# Reading the interface between a minibinder and an RGS domain

The target is the RGS domain of a protein from bilaterian animals. Its binding site combines helical residues with a long loop that carries both hydrophobic and charged side chains. An 85-residue minibinder meets this site with its first and third helices.

Target sequence: SGRAGADEVLAWGRSFERLVRSPTGRAHFRHFLRGEFSEDNLLFWLACEELRAGTDDTSLPERMRTIYEEYISILSPREVSLDSRAREAINEGMEEPGVGTFDEAQQQIYMLMQRDSYPRFLASEHYRSLLQGAPDKSTAAVSQDSRPVNPRRR

Starting binder: DEFEARLLAVLRQKIQKRLKQLARALGAGEDSSESAKLDEKLERASERMMEELAEELKNHPASESSLEKLFSDALEEVVEEVLSD

Backbone model:
């Protein structure tokens, strides 16, 4: 269950949405992004998804501050690159907290990954190895942890 | 003093990350001689950018908004310089 089947790996190649909505897909894509020094784009996007999925309004301001300090602040080494419009909208929304404060920034980062990183992931040896070596019907394979299939190159 | 040193370390880390991203985007498919020249150009631009940021911090109290603009403007200059060649 922690390994992607061939059909799922193929679906990642046809839809960025399917890649990032798959926990296994995200793990592979995150690994690829780490090698391109852009892993924080995916982590930011996911944090915003989790913020929107939450139902606890009493923790909302704290969760928003956590996202801001980790991914938005110039003081953070994990800051994502946003244009001034998106950054300004966030700064205004931090004064009157709302679940939608990061929506524009999240969309910018999603589109950036889809247009830039995603095509390179699909062309990477990592993804191509998944297509050729992806477990087909192994749902009972010996679990050596939840590690994704990660081809090595010497 | 200590805050400024830590801030500069974070900014250097971010500059290096952004320049590595740029180098990967620009260097795909180029030969190693062209890639080495790009790396040298980016390194010089990075050092100049860090010197400017350090001087600005010494002369002016830093706020997040002023740092955001300063960093953004400096990075834009580096990208333009690299692409103009």
């Amino acid at each position: 269950s922690g390994r992607a089947g061939a059909d799922e790996v193929l679906a990642w190649g046809r839809s960025f949405e399917r890649l990032v909505r798959s926990p296994t897909g995200r793990a592979h894509f995150r690994h690829f992004l780490r090698g391109e020094f852009s892993e924080d784009n995916l982590l930011f996007w996911l944090a915003c998804e989790e913020l929107r999925a939450g139902t606890d309004d009493t923790s909302l301001p704290e969760r928003m501050r956590t996202i801001y300090e980790e991914y938005i602040s110039i003081l953070s080494p994990r800051e994502v690159s946003l244009d001034s419009r998106a950054r300004e909208a966030i700064n205004e929304g931090m004064e009157e907290p709302g679940v939608g404060t990061f929506d524009e920034a999240q969309q910018q980062i999603y589109m950036l990954m889809q247009r830039d990183s995603y095509p390179r992931f699909l062309a990477s040896e990592h993804y191509r190895s998944l297509l050729q070596g992806a477990p087909d019907k192994s749902t009972a394979a010996v679990s050596q942890d939840s590690r994704p299939v990660n081809p090595r190159r010497r | 003093d200590e805050f400024e040193a830590r801030l500069l370390a974070v900014l250097r880390q971010k500059i290096q990350k952004r320049l590595k991203q740029l180098a990967r985007a620009l260097g795909a498919g180029e030969d190693s001689s062209e890639s080495a020249k790009l790396d040298e150009k980016l390194e010089r631009a990075s050092e100049r950018m860090m010197e400017e940021l350090a001087e600005e911090l010494k002369n002016h109290p830093a706020s997040e908004s002023s740092l955001e603009k300063l960093f953004s403007d400096a990075l834009e200059e580096v990208v333009e310089e690299v692409l103009s060649d």

Every structure and outcome here comes from computer prediction, with nothing measured in an experiment. Each candidate is made from the best design so far and compared with it. All mutations are in the binder, and target residues are identified as such.

## Arginine 18 to tyrosine, lysine 20 to tryptophan, glutamine 21 to tyrosine

Problem: What do three aromatic side chains do on helix 1?

Solution: They are predicted to destabilize the complex greatly. Lys20 and Gln21 lay against target Phe37, with Gln21 also hydrogen bonding to its backbone, while Arg18 grazed target Ser81. The rings may crowd this patch, but no reliable binding arrangement emerges to confirm that.

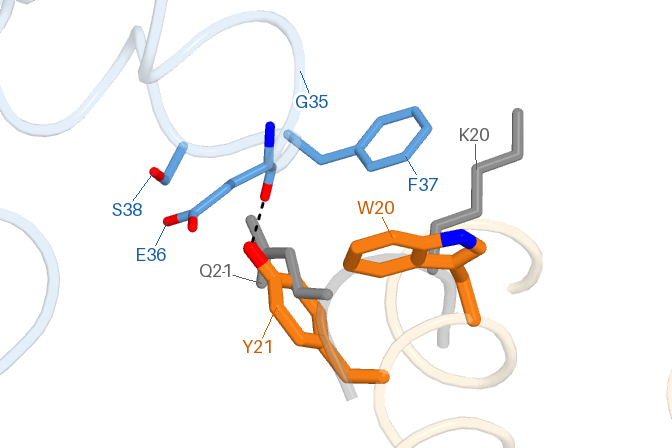
Lysine 20 to tryptophan and glutamine 21 to tyrosine near target Phe37, with old side chains gray, new ones orange and target residues blue. In every panel, a dashed line is a polar contact in that particular model; the text goes by what most predictions agree on, which may be fewer bonds.

## Lysine 20 to glutamine, leucine 67 to valine

Problem: How do shorter side chains on helices 1 and 3 fare?

Solution: Predicted binding is weaker. Gln20 still meets target Phe37, and Val67 still meets target Ile74. However, binder Lys14 stops packing against target Glu79, and binder Gln21 against target Phe37, suggesting a looser fit overall.

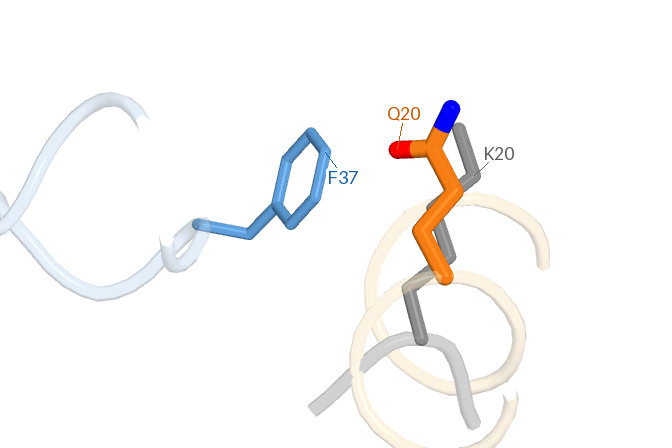
Lysine 20 to glutamine beside target Phe37.

## Phenylalanine 71 to alanine

Problem: What happens when this helix 3 ring shrinks to a methyl group?

Solution: The candidate is a far poorer predicted binder. Phe71 rested on target Ile74, and with alanine the binder cannot be placed confidently. This lone mutation suggests that covering the exposed isoleucine with a large hydrophobic group anchors the interface.

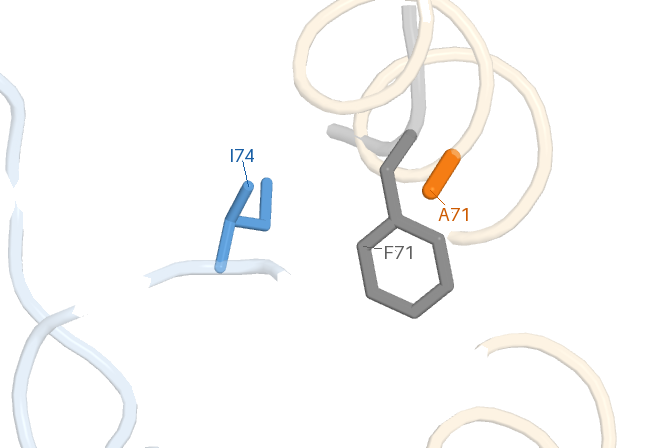
Phenylalanine 71 to alanine beside target Ile74.

## Glutamine 21 to lysine, glutamate 64 to aspartate, phenylalanine 71 to methionine

Problem: Does a helix 1 charge combine well with a shorter acid and a flexible hydrophobe on helix 3?

Solution: The combination is predicted to be very harmful, leaving no dependable arrangement. Glu64 hydrogen bonded to target Tyr68 and Ser73, which aspartate may struggle to reach. Gln21's backbone bond to target Phe37 and Phe71's packing are also at risk, so the cause is unresolved.

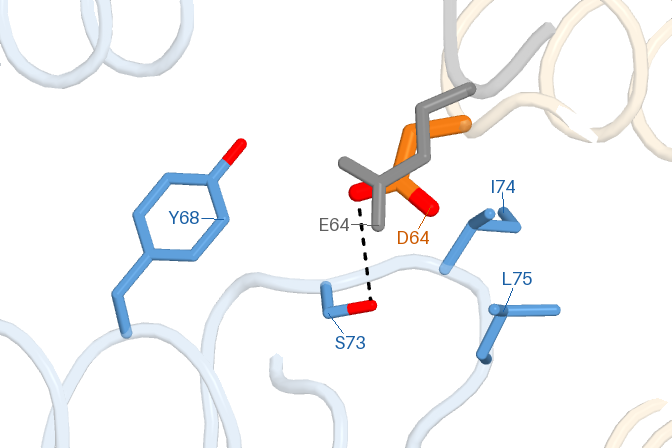
Glutamate 64 to aspartate near target Tyr68, Ser73, Ile74 and Leu75.

## Glutamate 64 to proline, glutamate 68 to glutamine

Problem: What follows from removing two negative charges from helix 3?

Solution: Predicted binding is essentially unchanged, and neither mutation is kept. Pro64 gives up the glutamate's hydrogen bonds and only brushes target Ile74. Gln68 trades a salt bridge with target Arg87 for a hydrogen bond to target Glu79. The effects may be small, or may cancel.

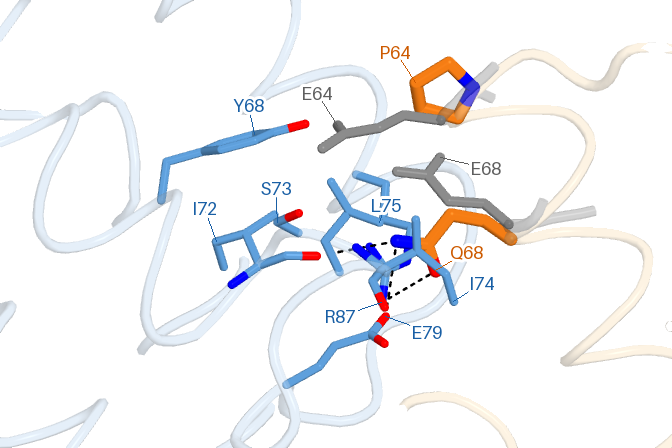
Glutamate 64 to proline and glutamate 68 to glutamine near target Ser73, Ile74, Glu79 and Arg87.

## Lysine 14 to leucine, glutamate 64 to methionine, glutamate 68 to tyrosine

Problem: Can greasier side chains replace charges on both helices?

Solution: Predicted binding is much weaker. Lys14 hydrogen bonded to the backbone of target Ile74 and Ser76 and formed a salt bridge with target Glu79. Leucine can do neither. The binder's position becomes uncertain, though losing the two glutamates may contribute.

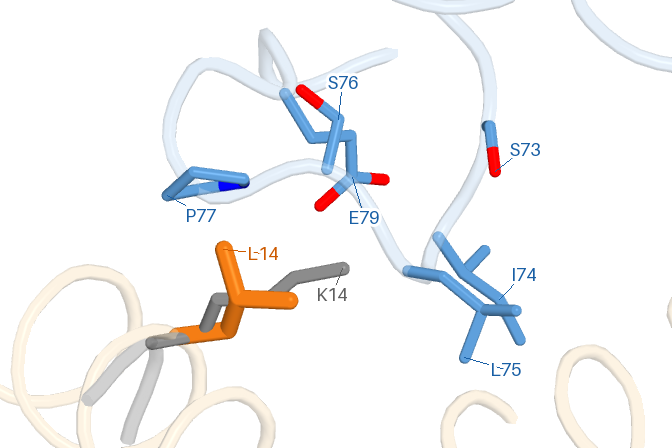
Lysine 14 to leucine beside the target loop from Ser73 to Glu79.

## Lysine 14 to methionine, lysine 20 to tryptophan

Problem: How does helix 1 respond to exchanging two lysines for hydrophobes?

Solution: The pair is predicted to destabilize the complex severely, with no trustworthy placement. Methionine approaches lysine's length but lacks the amino group that held the target loop. Trp20 may also sit badly against target Phe37.

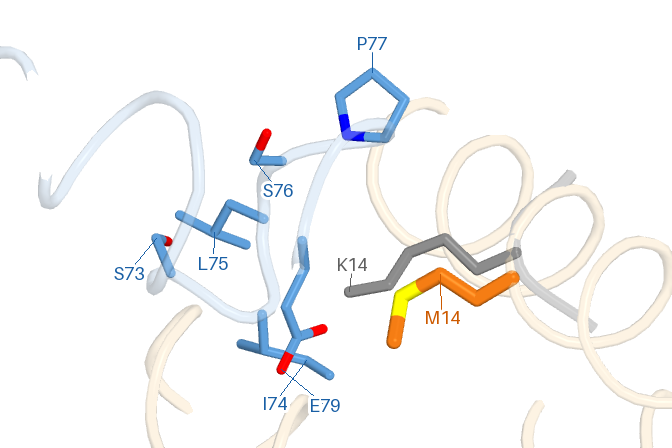
Lysine 14 to methionine near target Ile74, Ser76 and Glu79, with the candidate overlaid on the earlier design's pose.

## Glutamine 13 to glutamate, lysine 14 to tyrosine, glutamate 64 to lysine

Problem: What does rearranging charges across the two helices do?

Solution: It gives a much poorer predicted binder, with no settled arrangement. Gln13 only skimmed target Pro77. Glu13 and Tyr14 together make helix 1 more negative near target Glu79, a plausible mismatch, while Lys64 reverses the charge near target Ser73.

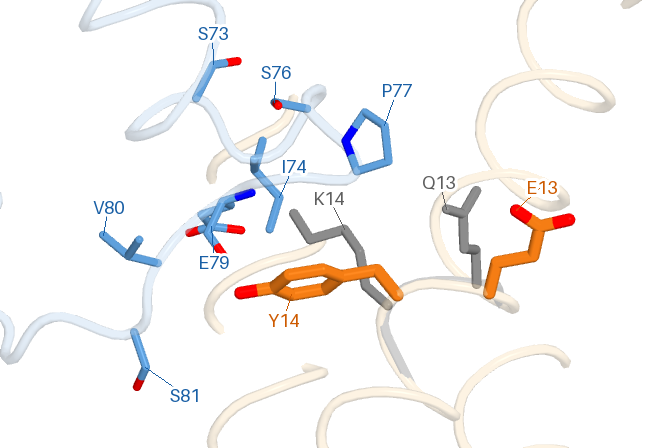
Lysine 14 to tyrosine and glutamine 13 to glutamate near target Pro77 and Glu79, overlaid on the earlier design's pose.

## Arginine 18 to histidine, phenylalanine 71 to methionine

Problem: How does the binder fare gaining a ring on helix 1 and losing one on helix 3?

Solution: The exchange is predicted to be harmful. His18 grazes target Ser81 as arginine did, but Met71 makes no consistent contact, and binder Lys17 loses its bond to target Pro77's backbone. Methionine seems a poor substitute for the rigid ring, though it is not tested alone.

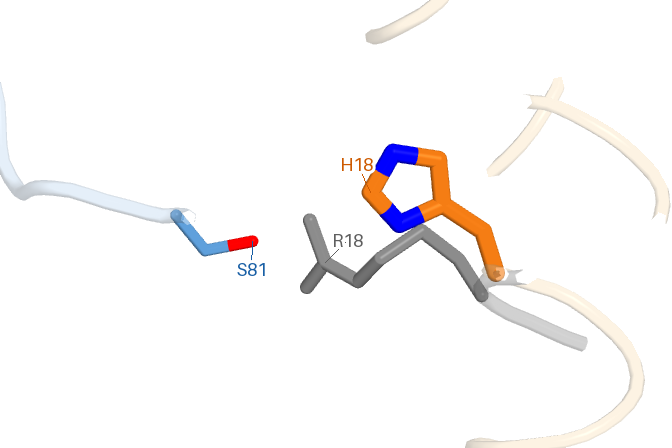
Arginine 18 to histidine beside target Ser81.

## Lysine 17 to leucine

Problem: Does a helix-friendly hydrophobe suit this helix 1 position?

Solution: Predicted binding is far weaker. Lys17 linked two parts of the target, through a salt bridge to Asp40 and a hydrogen bond to the Pro77 backbone. Leucine offers neither, and a confident fit disappears. With only one mutation involved, this lysine appears central.

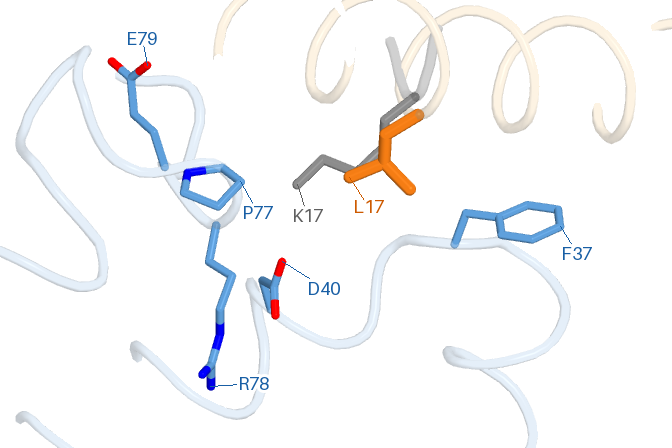
Lysine 17 to leucine near target Phe37, Asp40 and Pro77.

## Glutamate 68 to glutamine

Problem: What does this helix 3 acid-to-amide mutation do alone?

Solution: It is predicted to stabilize the complex, and the candidate becomes the best design so far. Gln68 keeps packing against target Ile74 and Arg87, giving up the salt bridge but hydrogen bonding to target Glu79. An amide can donate a bond where a second carboxylate would be repelled. In hindsight, Pro64 probably offset this gain.

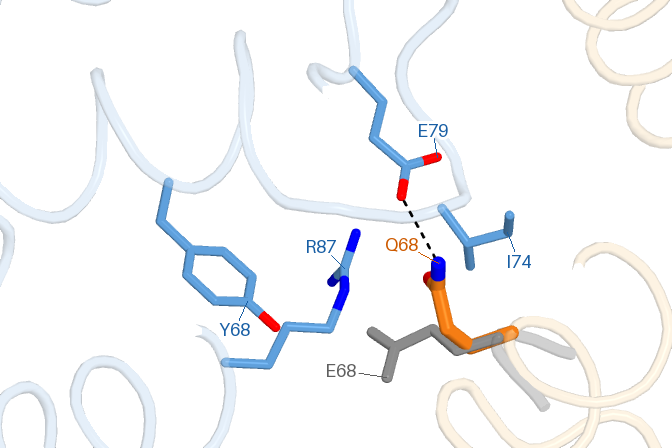
Glutamate 68 to glutamine near target Ile74, Glu79 and Arg87.

## Leucine 11 to tyrosine, glutamine 13 to arginine, phenylalanine 71 to methionine

Problem: What comes of enlarging two helix 1 residues while making one on helix 3 more flexible?

Solution: This candidate is a far poorer predicted binder and finds no reliable position. Leu11 and Phe71 both pressed on target Ile74, so altering both may spoil the fit around it. The part played by Arg13, near target Pro77, is unclear.

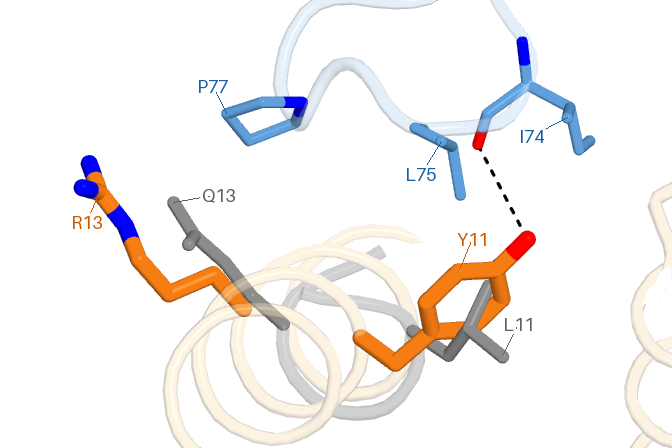
Leucine 11 to tyrosine and glutamine 13 to arginine near target Ile74, Leu75 and Pro77.

## Lysine 20 to asparagine, glutamine 21 to serine, leucine 67 to proline

Problem: How do short polar residues on helix 1 combine with proline on helix 3?

Solution: They are predicted to be strongly harmful, and the arrangement becomes uncertain. Asn20 and Ser21 may fall short of target Phe37. Proline removes the leucine that lay on target Ile74 and may distort the helix, since it lacks a backbone amide hydrogen.

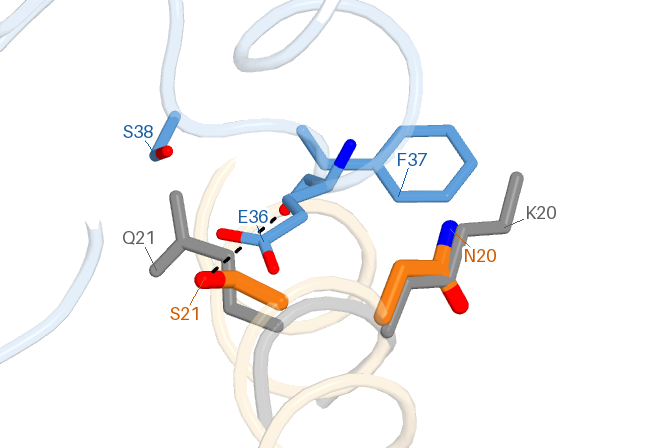
Glutamine 21 to serine and lysine 20 to asparagine near target Phe37 and Ser38.

## Arginine 24 to lysine, serine 72 to aspartate

Problem: What results from a slimmer base on helix 1 and an added acid on helix 3?

Solution: Predicted binding is stronger, and both mutations are carried forward. Arg24 touched target Phe37 and bonded to target Gly35's backbone; Lys24 instead lies against target Glu36, whose charge may suit it. Position 72 makes no lasting contact either way. Binder Glu64 picks up packing on target Leu75 but loses its bond to target Tyr68. These shifts do not clearly explain the gain.

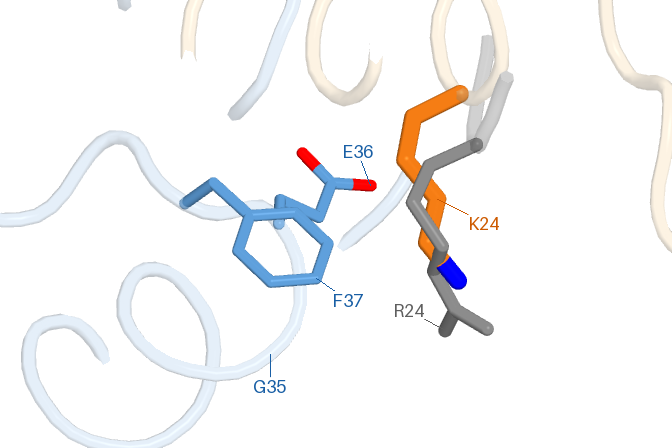
Arginine 24 to lysine near target Gly35, Glu36 and Phe37.

## Leucine 7 to phenylalanine, valine 10 to isoleucine, leucine 67 to glycine

Problem: What happens when helix 1 gains bulk and helix 3 loses some?

Solution: The complex is predicted to be greatly destabilized. Phe7 packs against target Leu75, and Ile10 joins it, leaving target Pro77. Gly67 scarcely reaches target Ile74. Binder Lys14 and Gln68 lose hydrogen bonds to target Ser76 and Arg87, respectively. Glycine, which removes packing and disfavors helices, is a plausible but unproven cause.

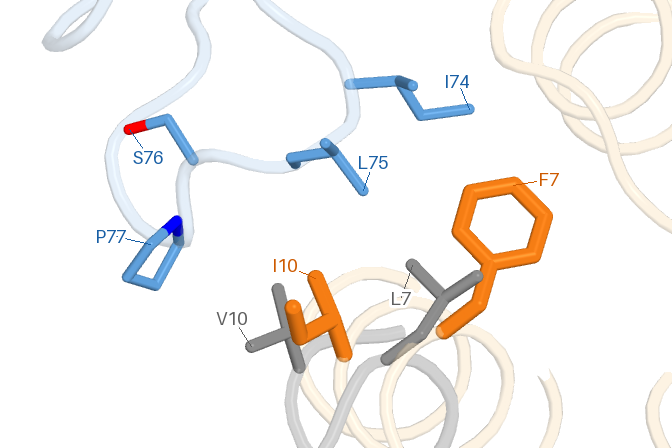
Valine 10 to isoleucine and leucine 7 to phenylalanine near target Leu75 and Pro77.

## Valine 10 to leucine, glutamine 13 to tyrosine, methionine 49 to alanine

Problem: How do larger helix 1 residues combine with a smaller one on helix 2?

Solution: They are predicted to be helpful, and all three are kept. Leu10 retains valine's contact with target Pro77 and adds target Leu75. Tyr13 packs on the proline that glutamine only skimmed, a common pairing for aromatic rings. Position 49 has no stable target contact before or after. Fuller coverage of the loop may explain the gain, despite binder Lys17 losing contact with target Phe37.

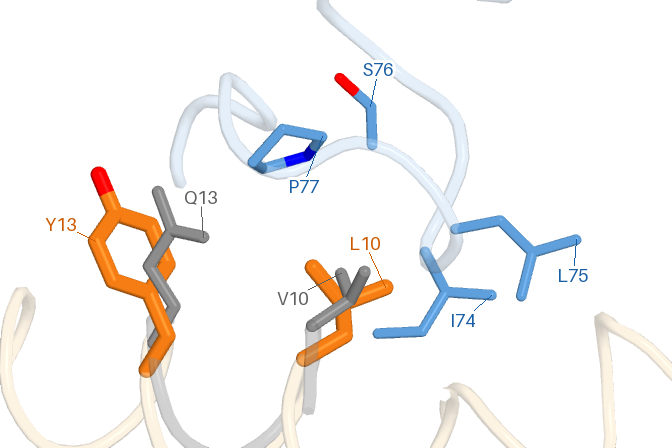
Valine 10 to leucine and glutamine 13 to tyrosine near target Leu75 and Pro77.

## What this target wants from a binder

The best design overall carries Leu10, Tyr13, Lys24, Ala49, Gln68 and Asp72. It is a far better predicted binder than the start, with a confidently modelled interface.

Final binder: DEFEARLLALLRYKIQKRLKQLAKALGAGEDSSESAKLDEKLERASERAMEELAEELKNHPASESSLQKLFDDALEEVVEEVLSD

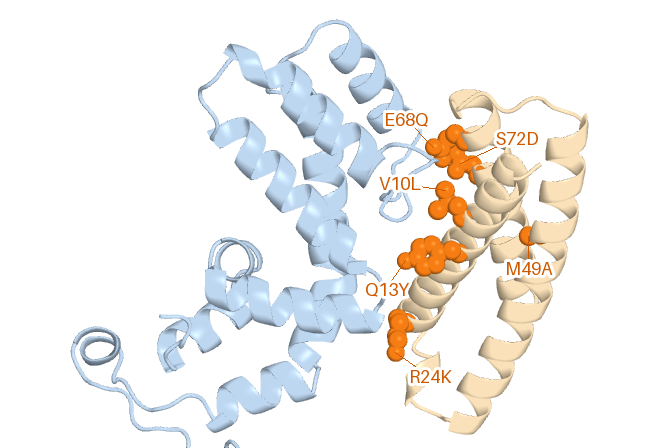
The final complex, with the target pale blue, the binder pale orange and side chains that differ from the start shown as orange spheres.

The predictions favor hydrophobic cover for the target loop: binder Leu11, Leu67 and especially Phe71 around target Ile74, with Leu10 on target Leu75 and Pro77 and Tyr13 on that proline.

They also favor long, positive hydrogen bond donors, with binder Lys14 facing target Glu79, binder Lys17 facing target Asp40, and both gripping the loop's backbone. Binder position 68 does better with a neutral amide between target Glu79 and Arg87. At the edge, binder Lys20, Gln21 and Lys24 supply long polar side chains along target Glu36 and Phe37.

The clearest things to avoid are alanine at binder position 71 and leucine at 17. Replacing Lys14, shortening Leu67, and putting aromatic or shorter residues at 20 and 21 also fare poorly in the predictions, though only ever in combination with other mutations.